Q: How can a minibinder grip a site built largely of strands, where backbone groups needing hydrogen bonds lie among greasy and charged side chains? The target is ultraviolet light resistance protein A from Pseudomonas.

Target sequence: MNVKILGRLCASGKVIPCYTFKIPAGFPNPAADHIEQDFSFDRLMDLRAPHIYVAKIDGDSMEGAKIFHDSLVVVDRSRKPSSGSIVIAALNNEPLCKILILQGDHVVLKSANPAYPPRHVLEGEELSIWGVVRHGVTSFE

Starting binder: SLGNFVDPGQYSKEIIEILERAEKAYNELKEKYKKSGDKAGFARELQAAFQKARDEVKEKTGNEDAYKDVQMMQAQYKQIFLDQ

Modelled complex:
Amino acid sequence: MNVKILGRLCASGKVIPCYTFKIPAGFPNPAADHIEQDFSFDRLMDLRAPHIYVAKIDGDSMEGAKIFHDSLVVVDRSRKPSSGSIVIAALNNEPLCKILILQGDHVVLKSANPAYPPRHVLEGEELSIWGVVRHGVTSFE
Amino acid sequence: SLGNFVDPGQYSKEIIEILERAEKAYNELKEKYKKSGDKAGFARELQAAFQKARDEVKEKTGNEDAYKDVQMMQAQYKQIFLDQ
């Protein structure tokens, strides 16, 4: 699996009208049927946090986590990983995107695809967690 | 570019200079191996240059986050060259 870091996410500030459907509470209220409010991806994805980066995923090992070939992932470098976190990491200077599993003193890098076996991090190997994946974005042609 | 991996204000001037020298080393190696396409030679020299950068970060600053950034920079630059 290849992971290409594209850079820091720059807040654009642009907003898009967001319309909501009314929420029934007994008899419909026409004045509340349609509420226009501004929308931005920055607010939806909480992208204003410091140290937010974007990376591109190459390969299919994380499809079970809805991360596909050519997906973009939003990576938070300020977040401490926990067991079950999807991480961007370097293992022996090779980039990867995997599920981090912590089992006592053992670290396992698990794919979200049964075709890919778990990768056990052995004593002496150099693992560096670069950031925690918060969101995925997939484009449809 | 170094800005793809770090916020320039994130680190001291000394750390930024180490990272910039590592990036410069990568660009020189990319040019050196561009025609031959010698992937093994490139990877070997990249490893040496980036090991030097990691050692400098550890010895001079002790900054664990900067150390991790050097590791990811090496991983990314290796992949970029191999994908050419």

A: It must combine polar contacts with nonpolar packing, here mainly through its N-terminal loop and third helix. All structures and outcomes come from prediction, not measurement. Each trial is compared with the parent sequence, the best so far, and residues are the binder's unless assigned to the target.

Q: What do Val6Phe and Gln79Met do?

A: They rank better and are kept. In the loop, Phe6 gains a backbone hydrogen bond with target Tyr53. On helix 3, Met79 extends its packing from target Asn2 to Val3 and Lys4 as well. Either mutation could be responsible.

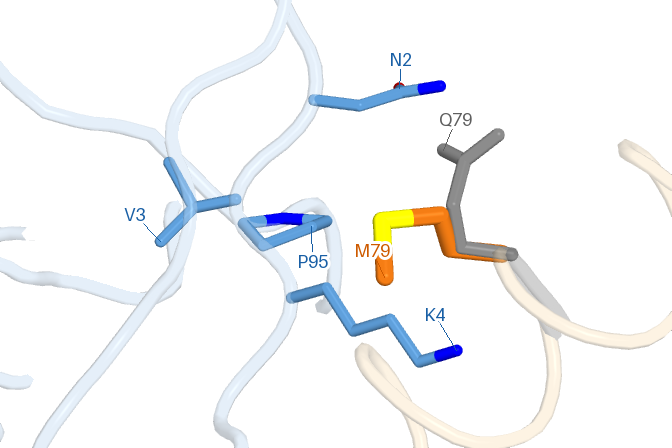
Gln79Met beside target Asn2, Val3, Lys4 and Pro95, with the old side chain gray, the new orange and the target blue. Dashes in these pictures mark polar contacts in a single prediction; the text follows the consensus of the predictions, so the two can differ.

Q: And Gln47His, on helix 2?

A: The ranking hardly moves, so the parent sequence stays. Both side chains only graze target Asn93.

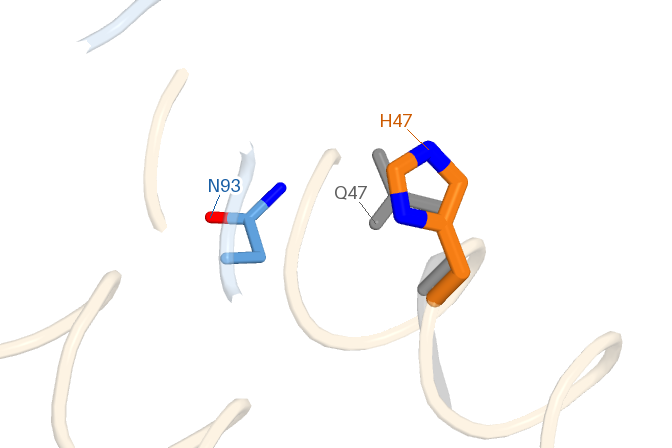
Gln47His beside target Asn93.

Q: What about Phe6Asn with Gln76Asn?

A: This trial ranks worse. Position 6 loses its bond with target Tyr53. Gln76 hydrogen-bonds to the backbone of target Val3 and Ile5, whereas asparagine keeps only the Ile5 bond, perhaps because it is shorter.

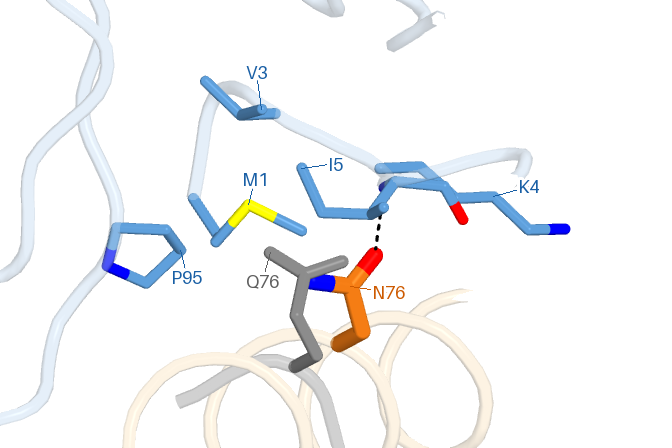
Gln76Asn near target Val3, Lys4 and Ile5.

Q: Asn4Leu with Gln76Ile?

A: The modelled interaction gets much weaker, and no reliable pose emerges. Asn4 had rested against target Gly7. Isoleucine's side chain cannot replace Gln76's hydrogen bonds, a plausible but unisolated cause.

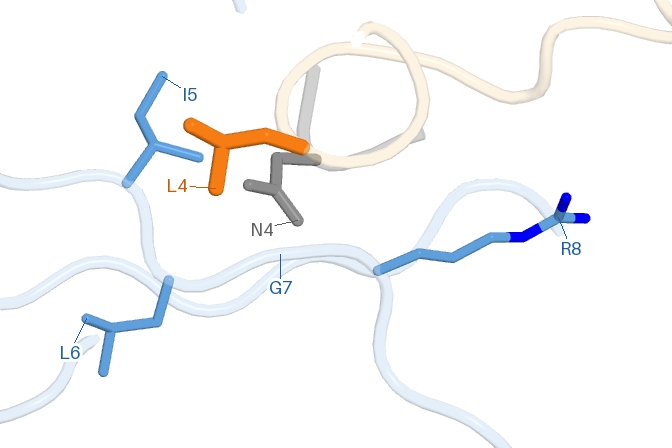
Asn4Leu near target Leu6, Gly7 and Arg8.

Q: Asn4Asp with Val70Ala?

A: The pair ranks better and joins the parent sequence. Asp4 still lies against target Gly7, position 70 has no persistent target contact, and Asp7 stops packing against target Arg8. These contacts do not explain the gain.

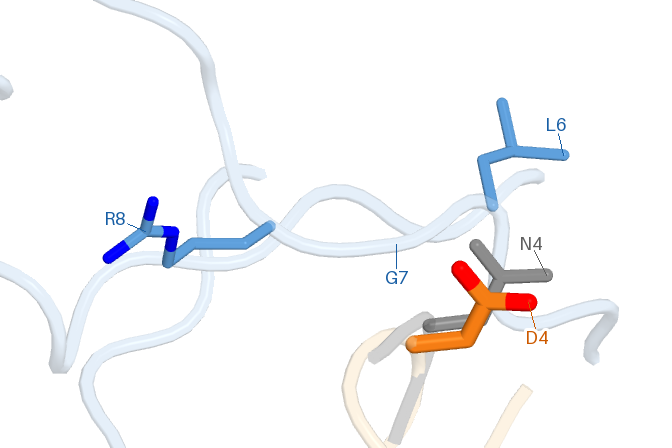
Asn4Asp near target Leu6, Gly7 and Arg8.

Q: How does Gln71Lys fare?

A: It ranks worse. Lysine forms a salt bridge with target Glu126 but gives up glutamine's hydrogen bonds to target Glu126 and Ser128, while Tyr67 loses its own bond to that glutamate. Pairing charges apparently does not compensate.

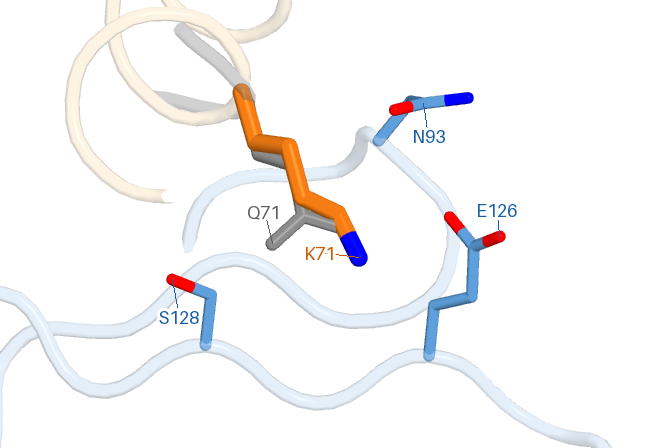
Gln71Lys among target Asn93, Glu126 and Ser128.

Q: Gln76Phe with Met79Asn?

A: The modelled interaction gets weaker. Phe76 reaches target Ile88, Pro95 and Trp130 but forfeits both backbone bonds. Asn79 trades methionine's packing along the strand for hydrogen bonds to target Asn2 and Val3. The new contacts seem not to repay the losses.

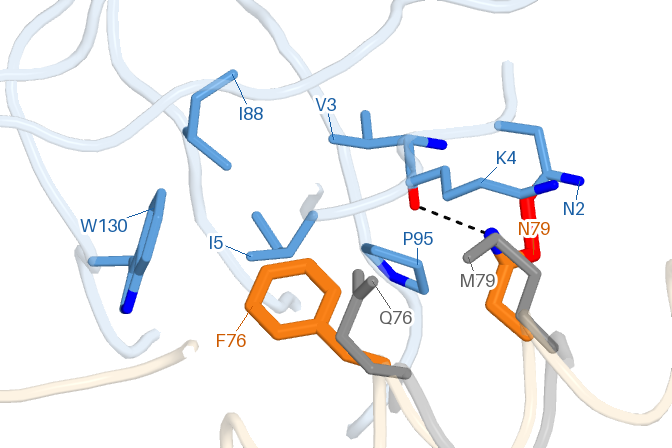
Gln76Phe and Met79Asn with target Asn2, Val3, Ile88, Pro95 and Trp130.

Q: Asp7Gly with Met72Glu?

A: They rank far worse, with no dependable placement. Asp7 had a backbone hydrogen bond with target Tyr53, and Met72 nestled among target Ile5, Ala89, Ala90 and Trp130. Burying a charge there is probably costly, and glycine may also loosen the loop.

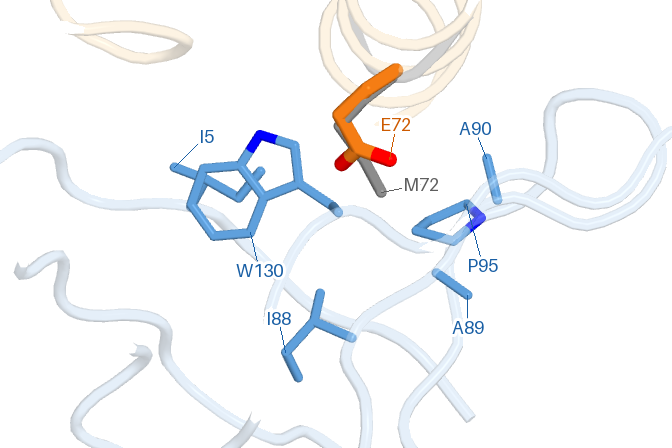
Met72Glu laid onto the parent's pose, near target Ile5, Ala89, Ala90 and Trp130.

Q: What of Asn27Glu, on helix 1?

A: It ranks about level and is not kept. Neither residue makes lasting contact with the target.

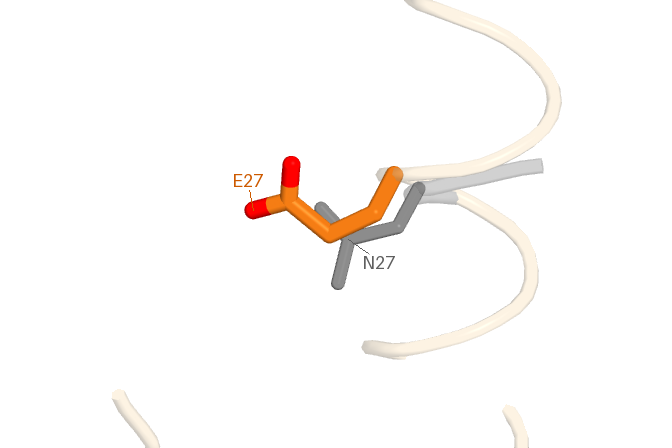
Asn27Glu, with no target residue close enough to draw.

Q: Gly3Asn with Gln76Phe?

A: This pair ranks far worse. Position 3 only brushes target Arg8 and Tyr53 either way. Phe76 again exchanges backbone bonds for nonpolar contacts, and Met72 again loses target Ile5, suggesting that the ring disturbs neighbouring packing.

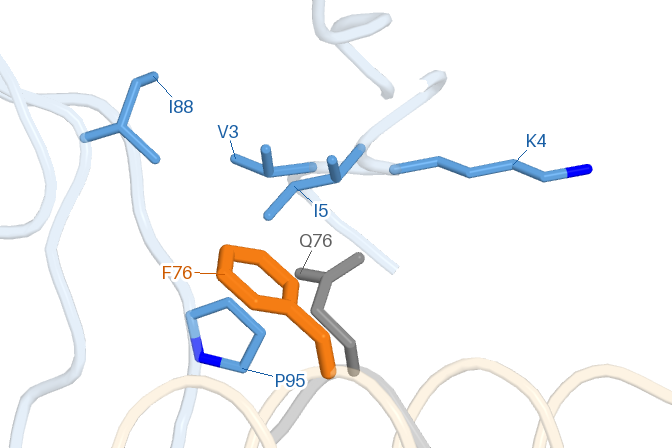
Gln76Phe near target Val3, Ile5, Ile88 and Pro95.

Q: Phe5Tyr with Met72Leu?

A: The modelled interaction gets much weaker. Tyr5 preserves phenylalanine's contacts, but Leu72 loses target Ala89 and Ala90, and Asp83 loses a hydrogen bond to target Asn2. Branched leucine may lack methionine's reach, although tyrosine's hydroxyl could also matter.

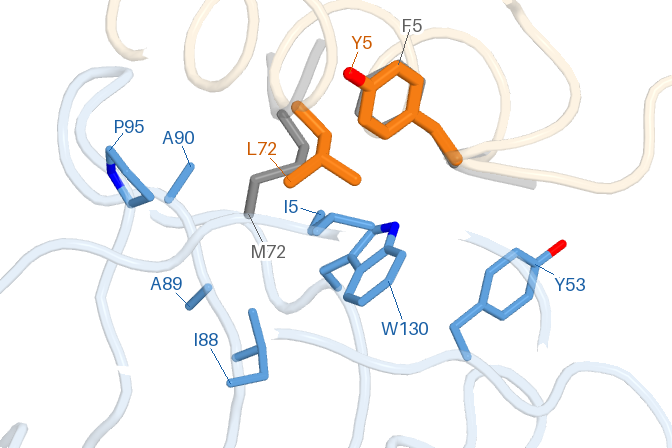
Met72Leu and Phe5Tyr with target Ile5, Tyr53, Ala89, Ala90 and Trp130.

Q: Gln47Arg with Gln76Lys?

A: They rank far worse, and the pose is uncertain. In the current parent sequence, Gln47 hydrogen-bonds to target Asn93 and Gln76 to the target backbone. Both replacements are positively charged and cannot accept hydrogen bonds as an amide does, which may contribute.

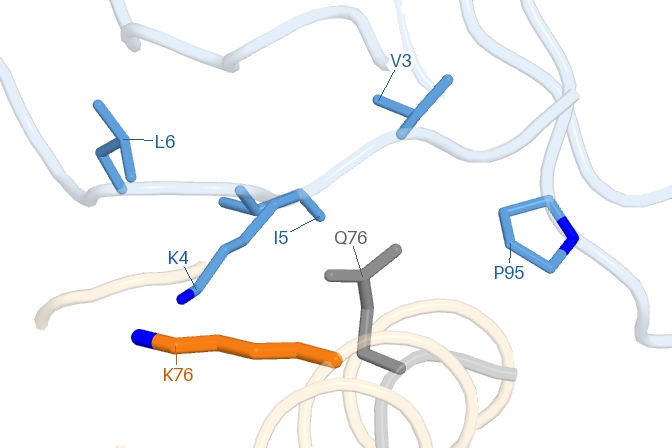
Gln76Lys near target Val3, Lys4 and Ile5.

Q: Tyr67Phe with Asp69Lys?

A: The result ranks far worse, without a trustworthy pose. Phenylalanine lacks the hydroxyl that bonds to target Glu126, and lysine reverses the charge that pairs with target Arg77. Repulsion is plausible, but the two effects cannot be separated.

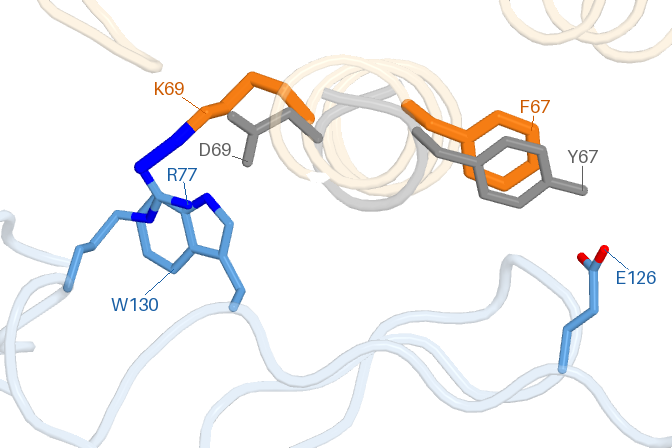
Asp69Lys and Tyr67Phe with target Arg77, Glu126 and Trp130.

Q: Gln74Met with Gln76Tyr?

A: The modelled interaction gets weaker. Met74 leans on target Asn93 as glutamine does. Tyr76 keeps the backbone bond to target Ile5 but loses the one to Val3, and Met72 parts from target Ile5, so the bulky ring may fit poorly.

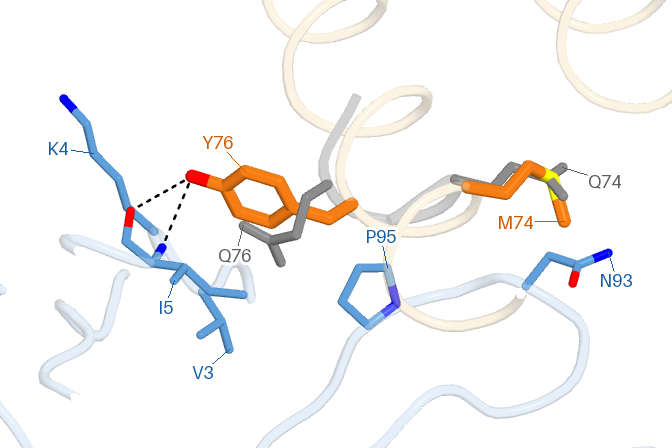
Gln76Tyr and Gln74Met near target Val3, Ile5 and Asn93.

Q: What does Gln47His do in the current parent sequence?

A: It ranks far better and is carried forward. Histidine gives up the hydrogen bond to target Asn93 and scarcely meets it. Meanwhile, Arg54 forms a salt bridge with target Glu126, which loses its bonds to Tyr67 and Gln71. Gln71 gains contact with target Ala90 and a bond to the backbone of target Asn92.

The benefit therefore seems indirect. This mutation is neutral before Asn4Asp and Val70Ala, so its effect appears to depend on the surrounding sequence.

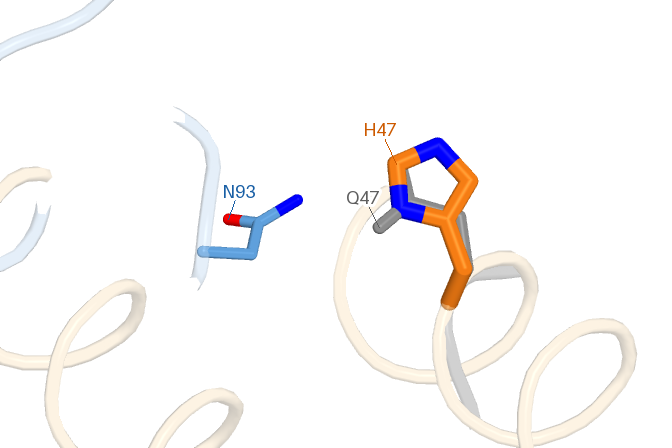
Gln47His beside target Asn93.

Q: Phe5Val with Lys68Thr?

A: Together they rank far worse. Val5 keeps the backbone bonds with target Arg77 and Trp130, but packs against target Trp130 instead of Ile5. Thr68 still touches target Ser128. The Arg54 salt bridge and Gln71's bonds to the backbone of target Asn92 and Asn93 disappear, possibly adding to the cost.

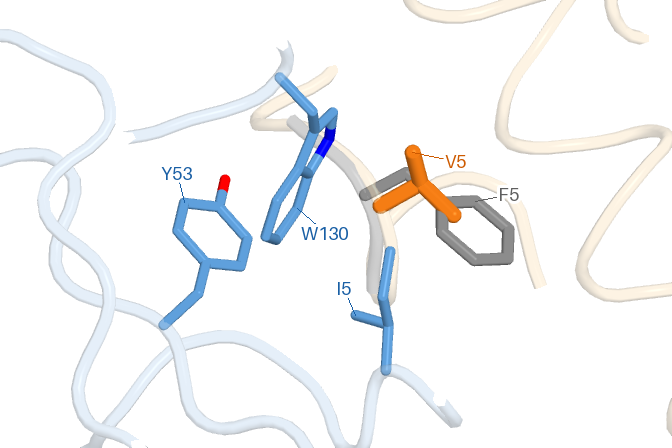
Phe5Val among target Ile5, Tyr53 and Trp130.

Q: Phe5Met with Tyr67Trp?

A: The modelled interaction gets weaker. Met5 retains phenylalanine's contacts, and Trp67 presses on target Glu126, which tyrosine only skims. Yet the same Arg54 and Gln71 contacts vanish, which may outweigh the added packing.

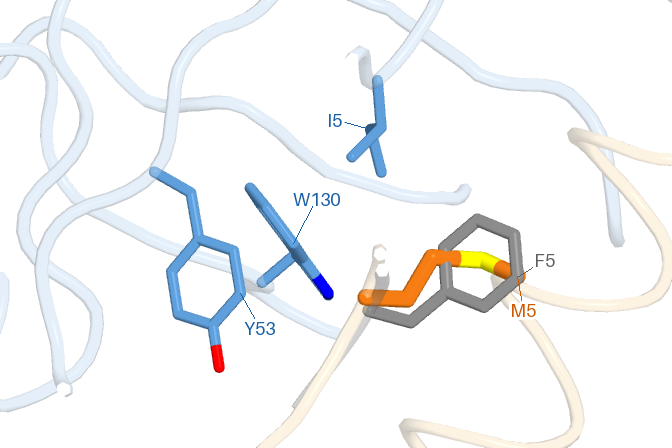
Phe5Met among target Ile5, Tyr53 and Trp130.

Q: Phe6Asp with Asp83Ala?

A: This trial ranks far worse and yields no reliable pose. Alanine cannot supply Asp83's hydrogen bond to target Asn2. Phe6 now only grazes target Tyr53 and Arg77, so the contacts hardly explain such a large drop.

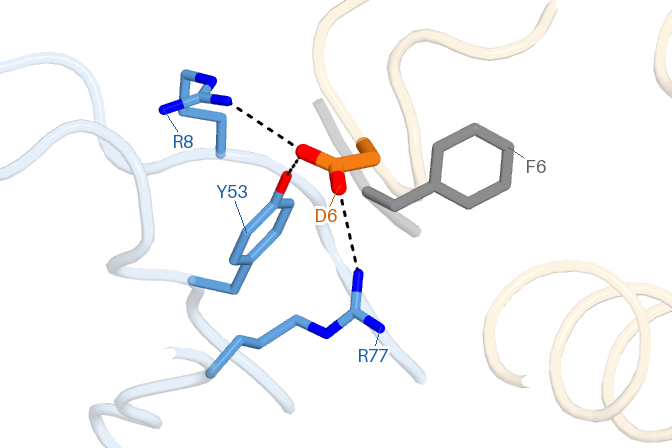
Phe6Asp near target Arg8, Tyr53 and Arg77.

Q: Which design ranks best overall?

A: The one carrying Asn4Asp, Val6Phe, Gln47His, Val70Ala and Gln79Met. It ranks far better than the start, and its interface is confidently predicted.

Final binder: SLGDFFDPGQYSKEIIEILERAEKAYNELKEKYKKSGDKAGFARELHAAFQKARDEVKEKTGNEDAYKDAQMMQAQYKMIFLDQ

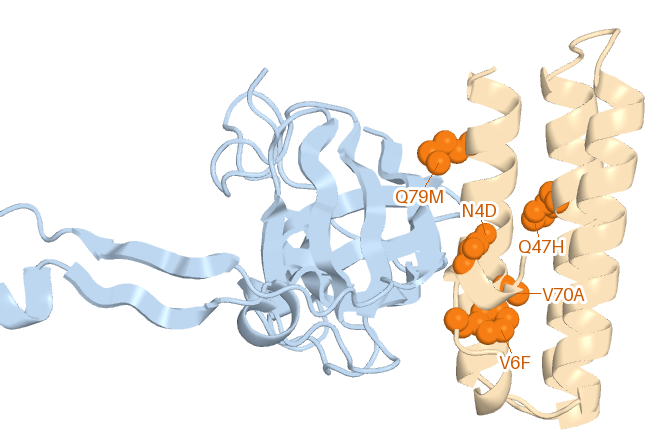
The final complex, with the target pale blue, the binder pale orange and the changed side chains as orange spheres.

Q: What does this target want from a binder?

A: The predictions favor a nonpolar centre, with flexible Met72 against target Ile5, Ile88, Ala89, Ala90 and Trp130, and aromatic Phe5 against target Ile5. Alongside, they favor Gln76's amide bonding to the backbone of target Val3 and Ile5, and Met79 lying along that strand.

Around this, they favor neutral Gln71, histidine at 47 in the final background, and Asp83 bonding to target Asn2. Arg54, Asp69 and Lys78 pair with target Glu126, Arg77 and Glu94, respectively.

They disfavor lysine at 71 and designs with charge or branching at 72, reversed charge at 69, small polar residues at 6, or any tested replacement of Phe5 or Gln76. Of these positions, only 47 and 71 are changed alone, so the other preferences are less certain.